User: The target is a bacterial YgiT-type zinc finger domain-containing protein, and the binder is an antibody Fv. What is the site like?

Target: MKPTDPASCPLCGGRQESGTTTFTAELGFGVVVIRNVPARICQQCGEAWIDDAVAEALERRVNDARVQRQQVAVFAM

Starting antibody: VH: EVQLQESGAELMKPGASVKISCKATGYTEPYFHSEWIKQRPGHSLEWIGEISTAFGEIYYNEKVKGKVTFTADASSNTAYMQLSSLTSEDSAVYYCARLDRKHNYWGQGTTLTVSS VL: DIELTQSPATLSVTPGDSVSLSCRASQSIYKNLHWYQQKSHESPRLLIKYADQLLSGIPSRFSGSGSGTDFTLSINSVETEDFGVYFCQQRSLSSGTFGGGTKLDIK

Predicted starting complex, target first:
């Protein structure tokens, strides 16, 4: 089970459900796109909320692309 | 409060294998990164590698490939490190750690002694 | 392989002093440099990640700076609880080299 359990949205208080989102990061010299990122999606405002472990995995990928000076990097989770 | 509990100290003979566990309590996210660090007495920290359930990936320090195997059991919130073909160079304290965006949690360390 | 050189090896100070610890990488690692503290008989503790991001719960007297090859950990007004060994670490997806450490001792 992949529970991003429903919880109140920090912005609007709406109900959240498990889903996915696409994350992008601009490097200046390049761009990173990460697809199928696990998230809790607010059913009221539509905001996607990412758990801290997932956010760390995203940051590691972005920083690796930055060191390697990749112009375009696309990943899927 | 998140706590990492490692399995207890091990006394092993050369050539044997050992599996060290790292169980998290109080950790509620569905994904984690579990890192493993070695420290021999009087030496610096040595990164062994990482198992990441967020991307389903495992990374080993090149120097330990073939020596170490990582596994994880998400249902029990436990990560494992197996060391094979033990030698005296494997005698050390082994730490597990978890890093998220804001926090870094550490186990208490597992002392492994390999003696003939 | 990336090497990290920490200096000085030992730094003796009185509580209240401000100190800077150096970590130099053998090649550019952008900001992929982390700082740990290890007190005697304790597990390491992460203080700063990505050169300058202070981790939650770490006192604000700690700060980090640098990018590329030269990195600094600063402690403003050292307290008695700060004595111990400080390690820098380079991290990539497949690498995690630690420096040799700087011991911060009471004078």
């Amino acid at each position: 089970m992949k529970p991003t359990d429903p919880a109140s949205c920090p912005l609007c208080g709406g109900r959240q459900e498990s889903g996915t989102t696409t994350f992008t990061a601009e490097l200046g010299f390049g761009v990173v796109v990460i697809r199928n990122v696990p998230a809790r999606i607010c059913q009221q405002c539509g905001e996607a909320w990412i758990d801290d472990a997932v956010a760390e995995a995203l940051e590691r990928r972005v920083n690796d692309a930055r060191v390697q000076r990749q112009q375009v990097a696309v990943f899927a989770m | 409060e998140v706590q990492l509990q490692e399995s207890g100290a091990e006394l092993m003979k050369p050539g044997a294998s050992v599996k060290i566990s790292c169980k998290a309590t109080g950790y509620t996210e569905p994904y984690f990164h579990s890192e493993w660090i070695k420290q021999r007495p009087g030496h610096s920290l040595e990164w062994i590698g990482e198992i990441s359930t967020a991307f389903g990936e495992i990374y080993y320090n090149e120097k330990v490939k073939g020596k170490v195997t990582f596994t994880a059991d998400a249902s029990s919130n436990t990560a494992y490190m197996q060391l094979s073909s033990l030698t005296s160079e494997d005698s050390a304290v082994y730490y597990c750690a978890r890093l998220d965006r804001k926090h870094n949690y550490w186990g208490q360390g597992t002392t492994l002694t390999v003696s003939s | 392989d990336i090497e990290l050189t920490q200096s000085p090896a030992t730094l003796s100070v009185t509580p209240g002093d401000s100190v800077s610890l150096s970590c130099r990488a053998s090649q550019s690692i952008y900001k992929n440099l982390h700082w740990y503290q290890q007190k005697s008989h304790e597990s390491p503790r992460l203080l700063i990640k990505y050169a300058d991001q202070l981790l939650s719960g770490i006192p604000s007297r700690f700060s980090g700076s640098g990018s590329g090859t030269d990195f600094t950990l600063s402690i403003n007004s050292v307290e008695t609880e700060d004595f111990g060994v400080y390690f820098c670490q380079q991290r990539s997806l497949s690498s995690g080299t630690f420096g040799g450490g700087t011991k911060l001792d009471i004078k």

Expert: It is mainly a helix running from D52 to V67, rich in charged side chains, with V37, P38, D51 and M77 nearby. Numbering is sequential along each chain, and residues not labelled heavy or light are the target's. All structures and binding outcomes here are computational estimates, and none has been measured.

User: The first design combines heavy A54->S, heavy F55->Y and heavy L99->Q. How does it fare?

Expert: Heavy F55, in CDR-H2, rests against I34, A57, R61 and M77, while the other two only graze the target. The design scores level with the parent sequence, which is kept. Of those partners the tyrosine holds only A57, and heavy Q99 now meets E56, so losses and gains may cancel.

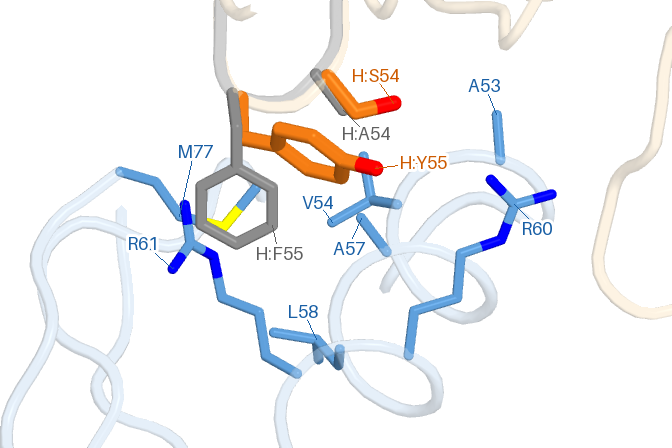
Heavy F55->Y and heavy A54->S near A57, R61 and M77, with old side chains gray, new ones orange and target residues blue. The close-ups each come from a single predicted structure, whose polar contacts are dashed; the description keeps to bonds found in a majority of the models.

User: What about heavy Y27->M, heavy K102->N and light I29->M?

Expert: The original residues brush A53, D52 and V67, respectively. Replacing them is predicted to be harmless but no help. Heavy M27 has no stable contact and the others stay marginal, probably too peripheral to matter here.

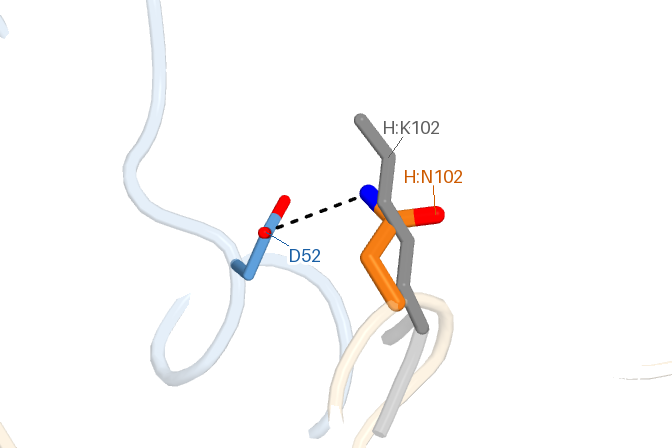
Heavy K102->N beside target D52.

User: And heavy Y31->E, heavy F32->Y and heavy F55->Q?

Expert: In CDR-H1, heavy Y31 lies against P38 and V54 and heavy F32 skims A53; heavy F55 covers its largely nonpolar patch. Expected affinity is about unchanged. The glutamate keeps V54 and the glutamine A57, while heavy E57 loses its salt bridge to R61. New contacts, including heavy D100 with E56, may compensate.

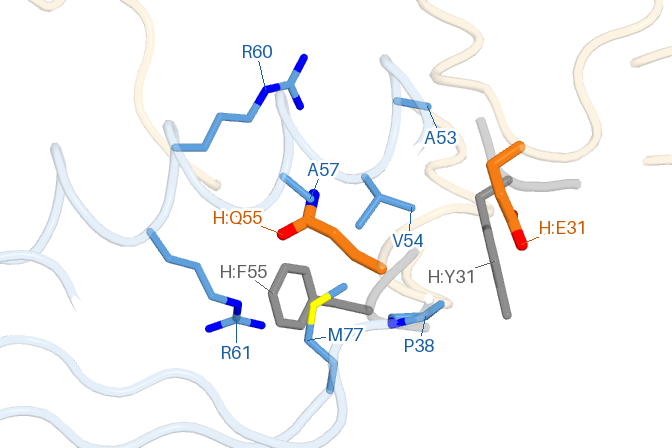
Heavy F55->Q and heavy Y31->E with target P38, V54, A57 and M77.

User: What does heavy Y27->H do alone?

Expert: The tyrosine only just reaches A53, and the mutation is computed to be neutral. Histidine makes no lasting contact, but there was apparently little to lose.

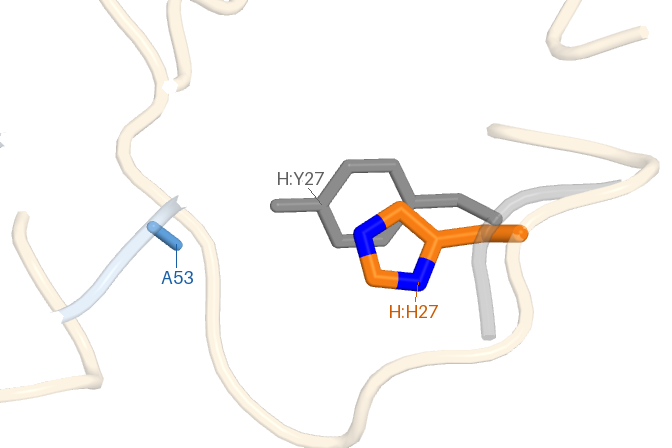
Heavy Y27->H near target A53.

User: And heavy Y31->N?

Expert: This removes the ring lying against P38 and V54. The design scores about the same as the parent sequence. Asparagine merely brushes A53, and light N32 gains contact with N63, so the ring seems dispensable in this setting.

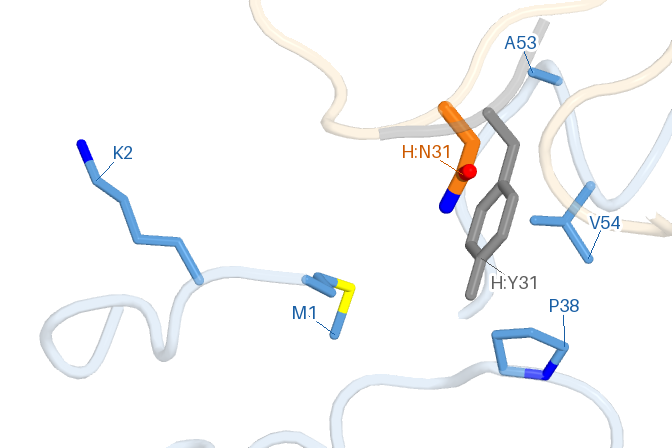
Heavy Y31->N with target P38, A53 and V54.

User: How about heavy F32->V, light K49->W and light Y50->T?

Expert: Heavy F32 is marginal, but light K49, in the framework, forms a salt bridge with E56. Light Y50, in CDR-L2, hydrogen-bonds to E56 and leans on E59 and N63. The design is a far poorer predicted binder and is dropped. It cannot be placed reliably on the target; removing these polar partners of E56 is a plausible cause, though no mutation is isolated.

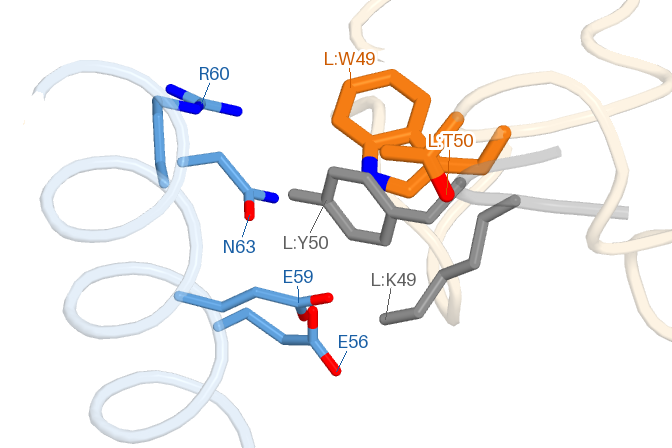
Light Y50->T and light K49->W with target E56, E59 and N63.

User: What happens with heavy E29->H?

Expert: The glutamate hydrogen-bonds to the backbone of D52 and A53, but sits near the negative charges of D51 and D52. Predicted affinity hardly moves. Histidine hydrogen-bonds to D51 instead, perhaps trading the backbone bonds for less repulsion.

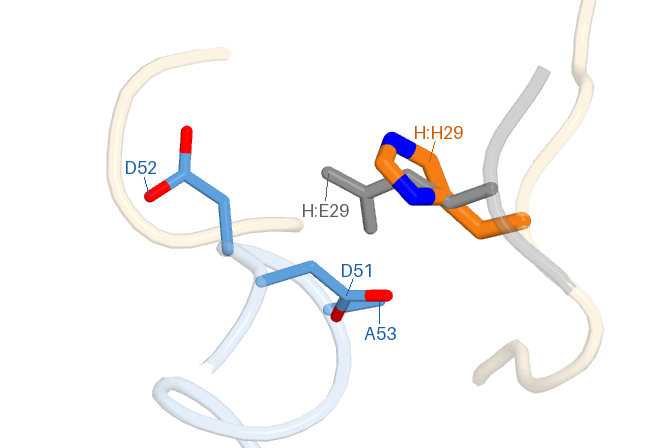
Heavy E29->H beside target D51, D52 and A53.

User: And heavy L99->V?

Expert: This CDR-H3 leucine has only glancing contact with E56 and R60. The mutation is predicted to be harmless, without benefit. Valine is similarly placed, suggesting either nonpolar side chain serves.

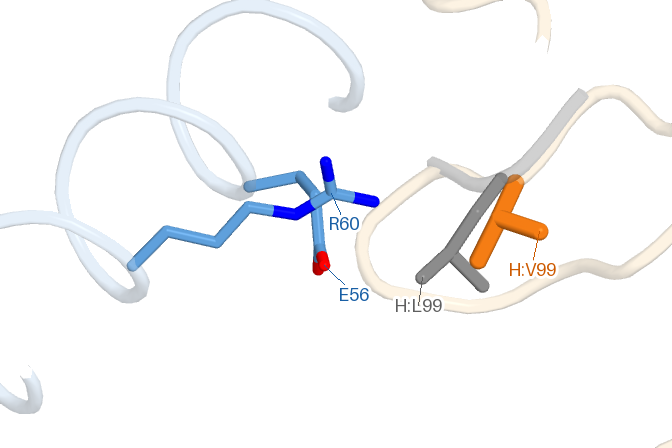
Heavy L99->V near target E56 and R60.

User: What of heavy A54->W with light Y50->K, light Q53->K and light L93->R?

Expert: Heavy A54 grazes A57 and M77, and light Q53 grazes E59. Light Y50 bonds to E56, and light L93, in CDR-L3, lies along R60, R61 and D64. Together the mutations are expected to reduce affinity, so the starting antibody remains the parent sequence. No dependable binding geometry emerges. Tryptophan may crowd the helix, or the new arginine may repel R60 and R61.

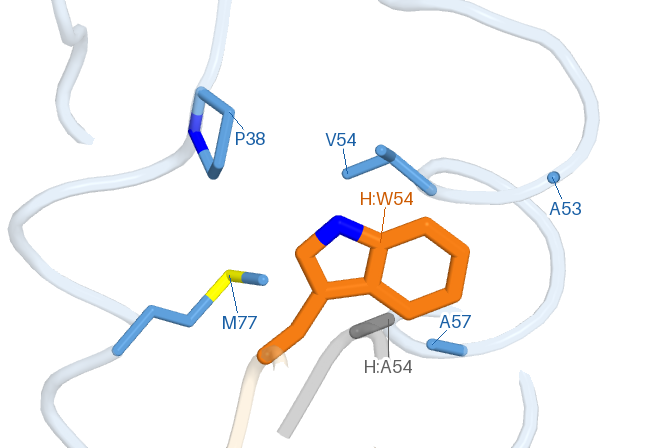
Heavy A54->W with target V54, A57 and M77.

User: What does heavy H33->N do?

Expert: This CDR-H1 histidine hydrogen-bonds to the A53 backbone and presses against A53, E56, A57 and R60. The mutation is expected to enhance affinity greatly, and the design becomes the parent sequence. Asparagine keeps the hydrogen bond and sheds the packing. Elsewhere, heavy Y59 bonds to R61, light N32 bonds to the N63 backbone, and heavy D100 meets A53. The smaller side chain probably lets surrounding loops settle onto the helix.

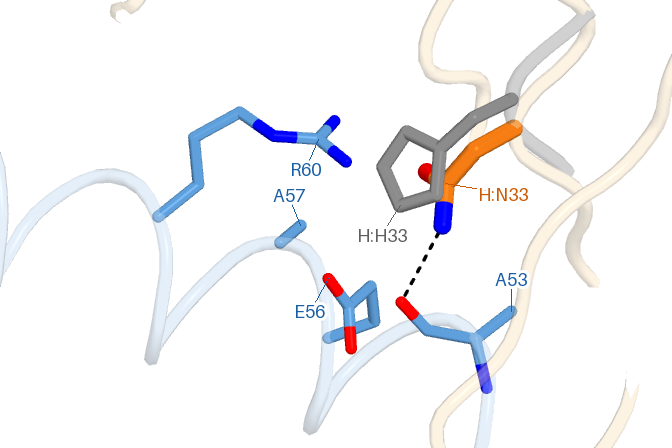
Heavy H33->N with target A53, E56, A57 and R60.

User: How do heavy S52->L, heavy A54->G, light Y30->M and light L93->I fare?

Expert: In the parent sequence, heavy S52 skims A57, heavy A54 contacts V54, light Y30 contacts R66, and light L93 still lies along R60, R61 and D64. The combination is computed to be favorable and is carried forward. Methionine reaches both R66 and V67, while isoleucine touches A57 and R61 and bonds to D64 through its backbone. Leucine and glycine make little contact, but heavy F55 gains V37. Better nonpolar fit may outweigh the loss of the light K49 salt bridge, though no single mutation can be credited.

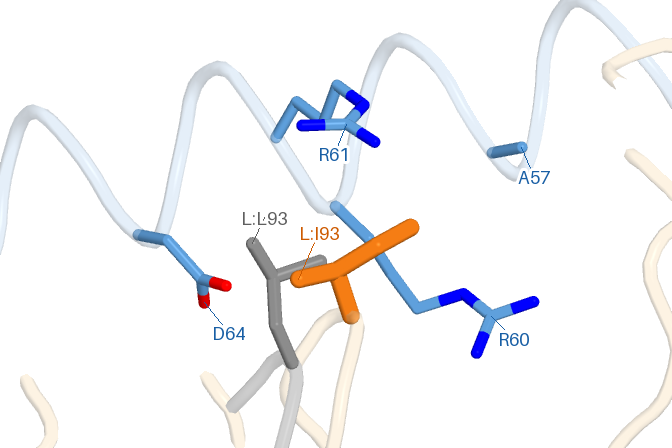
Light L93->I with target A57, R60, R61 and D64.

User: And heavy Y31->V, heavy F55->D, light I29->R and light S92->R?

Expert: Heavy F55 now nestles among V37, P38, V54, A57, L58 and M77, with heavy Y31 sharing P38 and V54. Both light residues sit at the fringe. The design scores far below the parent sequence and is discarded. Its placement is uncertain, but burying aspartate in a hydrophobic patch is likely costly, as may be adding arginines near an arginine-rich helix.

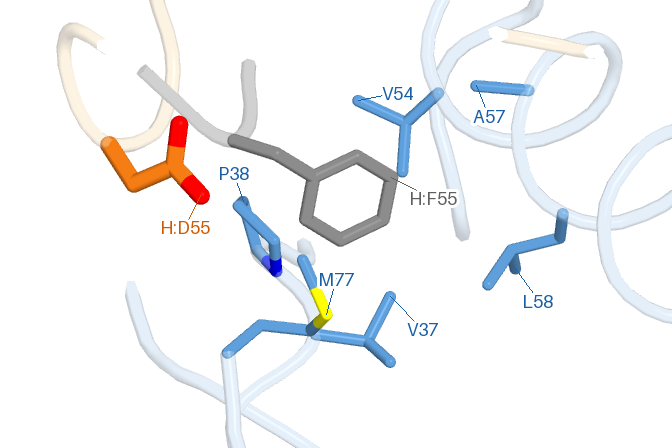
Heavy F55->D, overlaid on the parent sequence's pose, among target V37, P38, V54, L58 and M77.

User: What about heavy E50->L, heavy F55->W and heavy R101->N?

Expert: Heavy E50 forms a salt bridge with R60, heavy F55 fills the hydrophobic patch, and heavy R101 lies over D52, A55 and E56. This set is predicted to be very harmful and is not kept. Tryptophan and asparagine preserve their predecessors' contacts, whereas leucine touches R60 without pairing its charge. That may be the cost, but heavy E35 picks up a bridge to R60, so the contacts explain the result only partly.

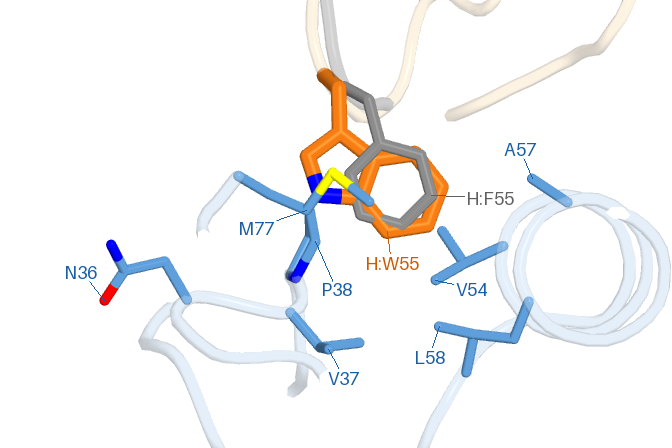
Heavy F55->W among target V37, P38, V54, L58 and M77.

User: How about heavy P30->E, light M30->D and light L54->S?

Expert: Heavy P30 rests on D51, light M30 on R66 and V67, and light L54 has no stable contact. The design is a better predicted binder and becomes the parent sequence. Heavy E30 and heavy Y31 both make backbone hydrogen bonds to D51, possibly because replacing proline frees an amide and relaxes the loop. Light D30 only skirts R66 and V67, though its charge may suit the arginine, and light S54 stays clear. Their separate contributions are unresolved.

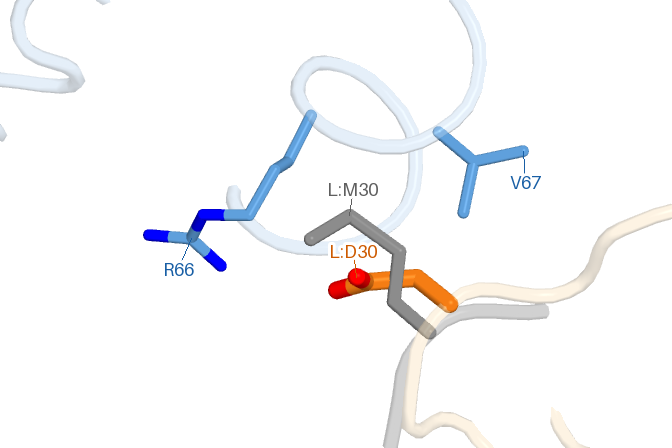
Light M30->D near target R66 and V67.

User: What comes of heavy Y27->Q, heavy T28->V and heavy E57->A?

Expert: The first two positions have little or no contact, while heavy E57, in CDR-H2, pairs with R61 and touches M77. The design is computed to be strongly unfavorable and is set aside. Alanine reaches neither partner, and heavy E29 loses its hold on D51 and D52. Several losses may add up, since the R61 bridge disappears without penalty in an earlier design.

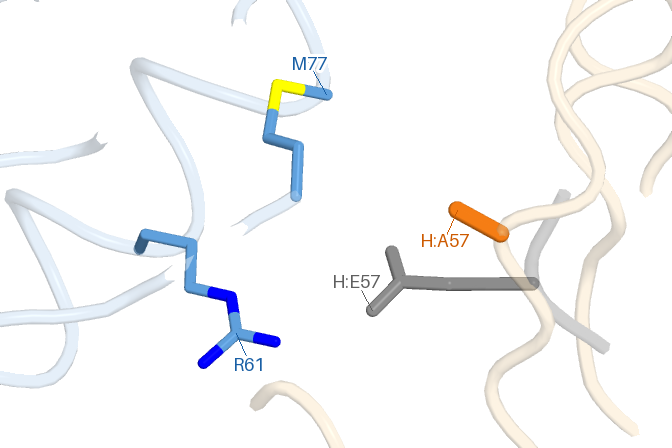
Heavy E57->A with target R61 and M77.

User: And heavy N33->Q?

Expert: The asparagine sits against A53 and hydrogen-bonds to its backbone. Lengthening it is expected to reduce affinity sharply, so the parent sequence stands. Glutamine loses the bond, and heavy F55 slips from V37 and A57. The extra methylene probably misplaces the amide and disturbs neighbouring packing.

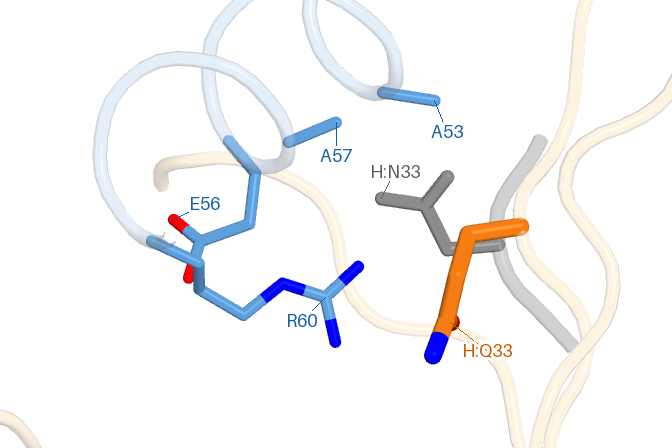
Heavy N33->Q with target A53, E56, A57 and R60.

User: Which design is best overall, and what does this target want?

Expert: The best scores far above the start. It carries heavy P30->E, heavy H33->N, heavy S52->L, heavy A54->G, light Y30->D, light L54->S and light L93->I.

Final antibody: VH: EVQLQESGAELMKPGASVKISCKATGYTEEYFNSEWIKQRPGHSLEWIGEILTGFGEIYYNEKVKGKVTFTADASSNTAYMQLSSLTSEDSAVYYCARLDRKHNYWGQGTTLTVSS VL: DIELTQSPATLSVTPGDSVSLSCRASQSIDKNLHWYQQKSHESPRLLIKYADQSLSGIPSRFSGSGSGTDFTLSINSVETEDFGVYFCQQRSISSGTFGGGTKLDIK

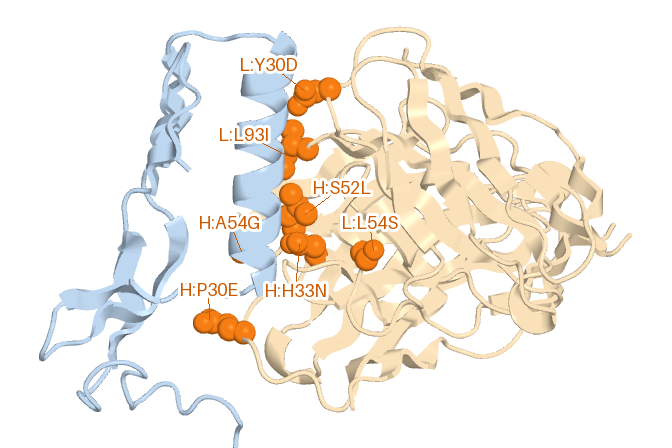
The final complex, with the target pale blue, the binder pale orange and mutated side chains as orange spheres.

The predictions most clearly favor a compact hydrogen-bonding side chain at heavy 33, facing the A53 backbone: asparagine, rather than histidine or glutamine. Grouped mutations give less certain support to phenylalanine at heavy 55 in the hydrophobic patch, although tyrosine and glutamine are tolerated in the starting background. They also point to glutamates at heavy 50 and heavy 57 opposite R60 and R61, tyrosine at light 50 bonding to E56, an aliphatic residue at light 93, and a backbone at heavy 30 free to bond to D51.

Heavy 27, heavy 29, heavy 31 and heavy 99 tolerate single mutations in the starting antibody. The predictions disfavor combinations that put charge into the hydrophobic patch, add arginines near the target's own, or strip polar partners from E56, R60 and R61.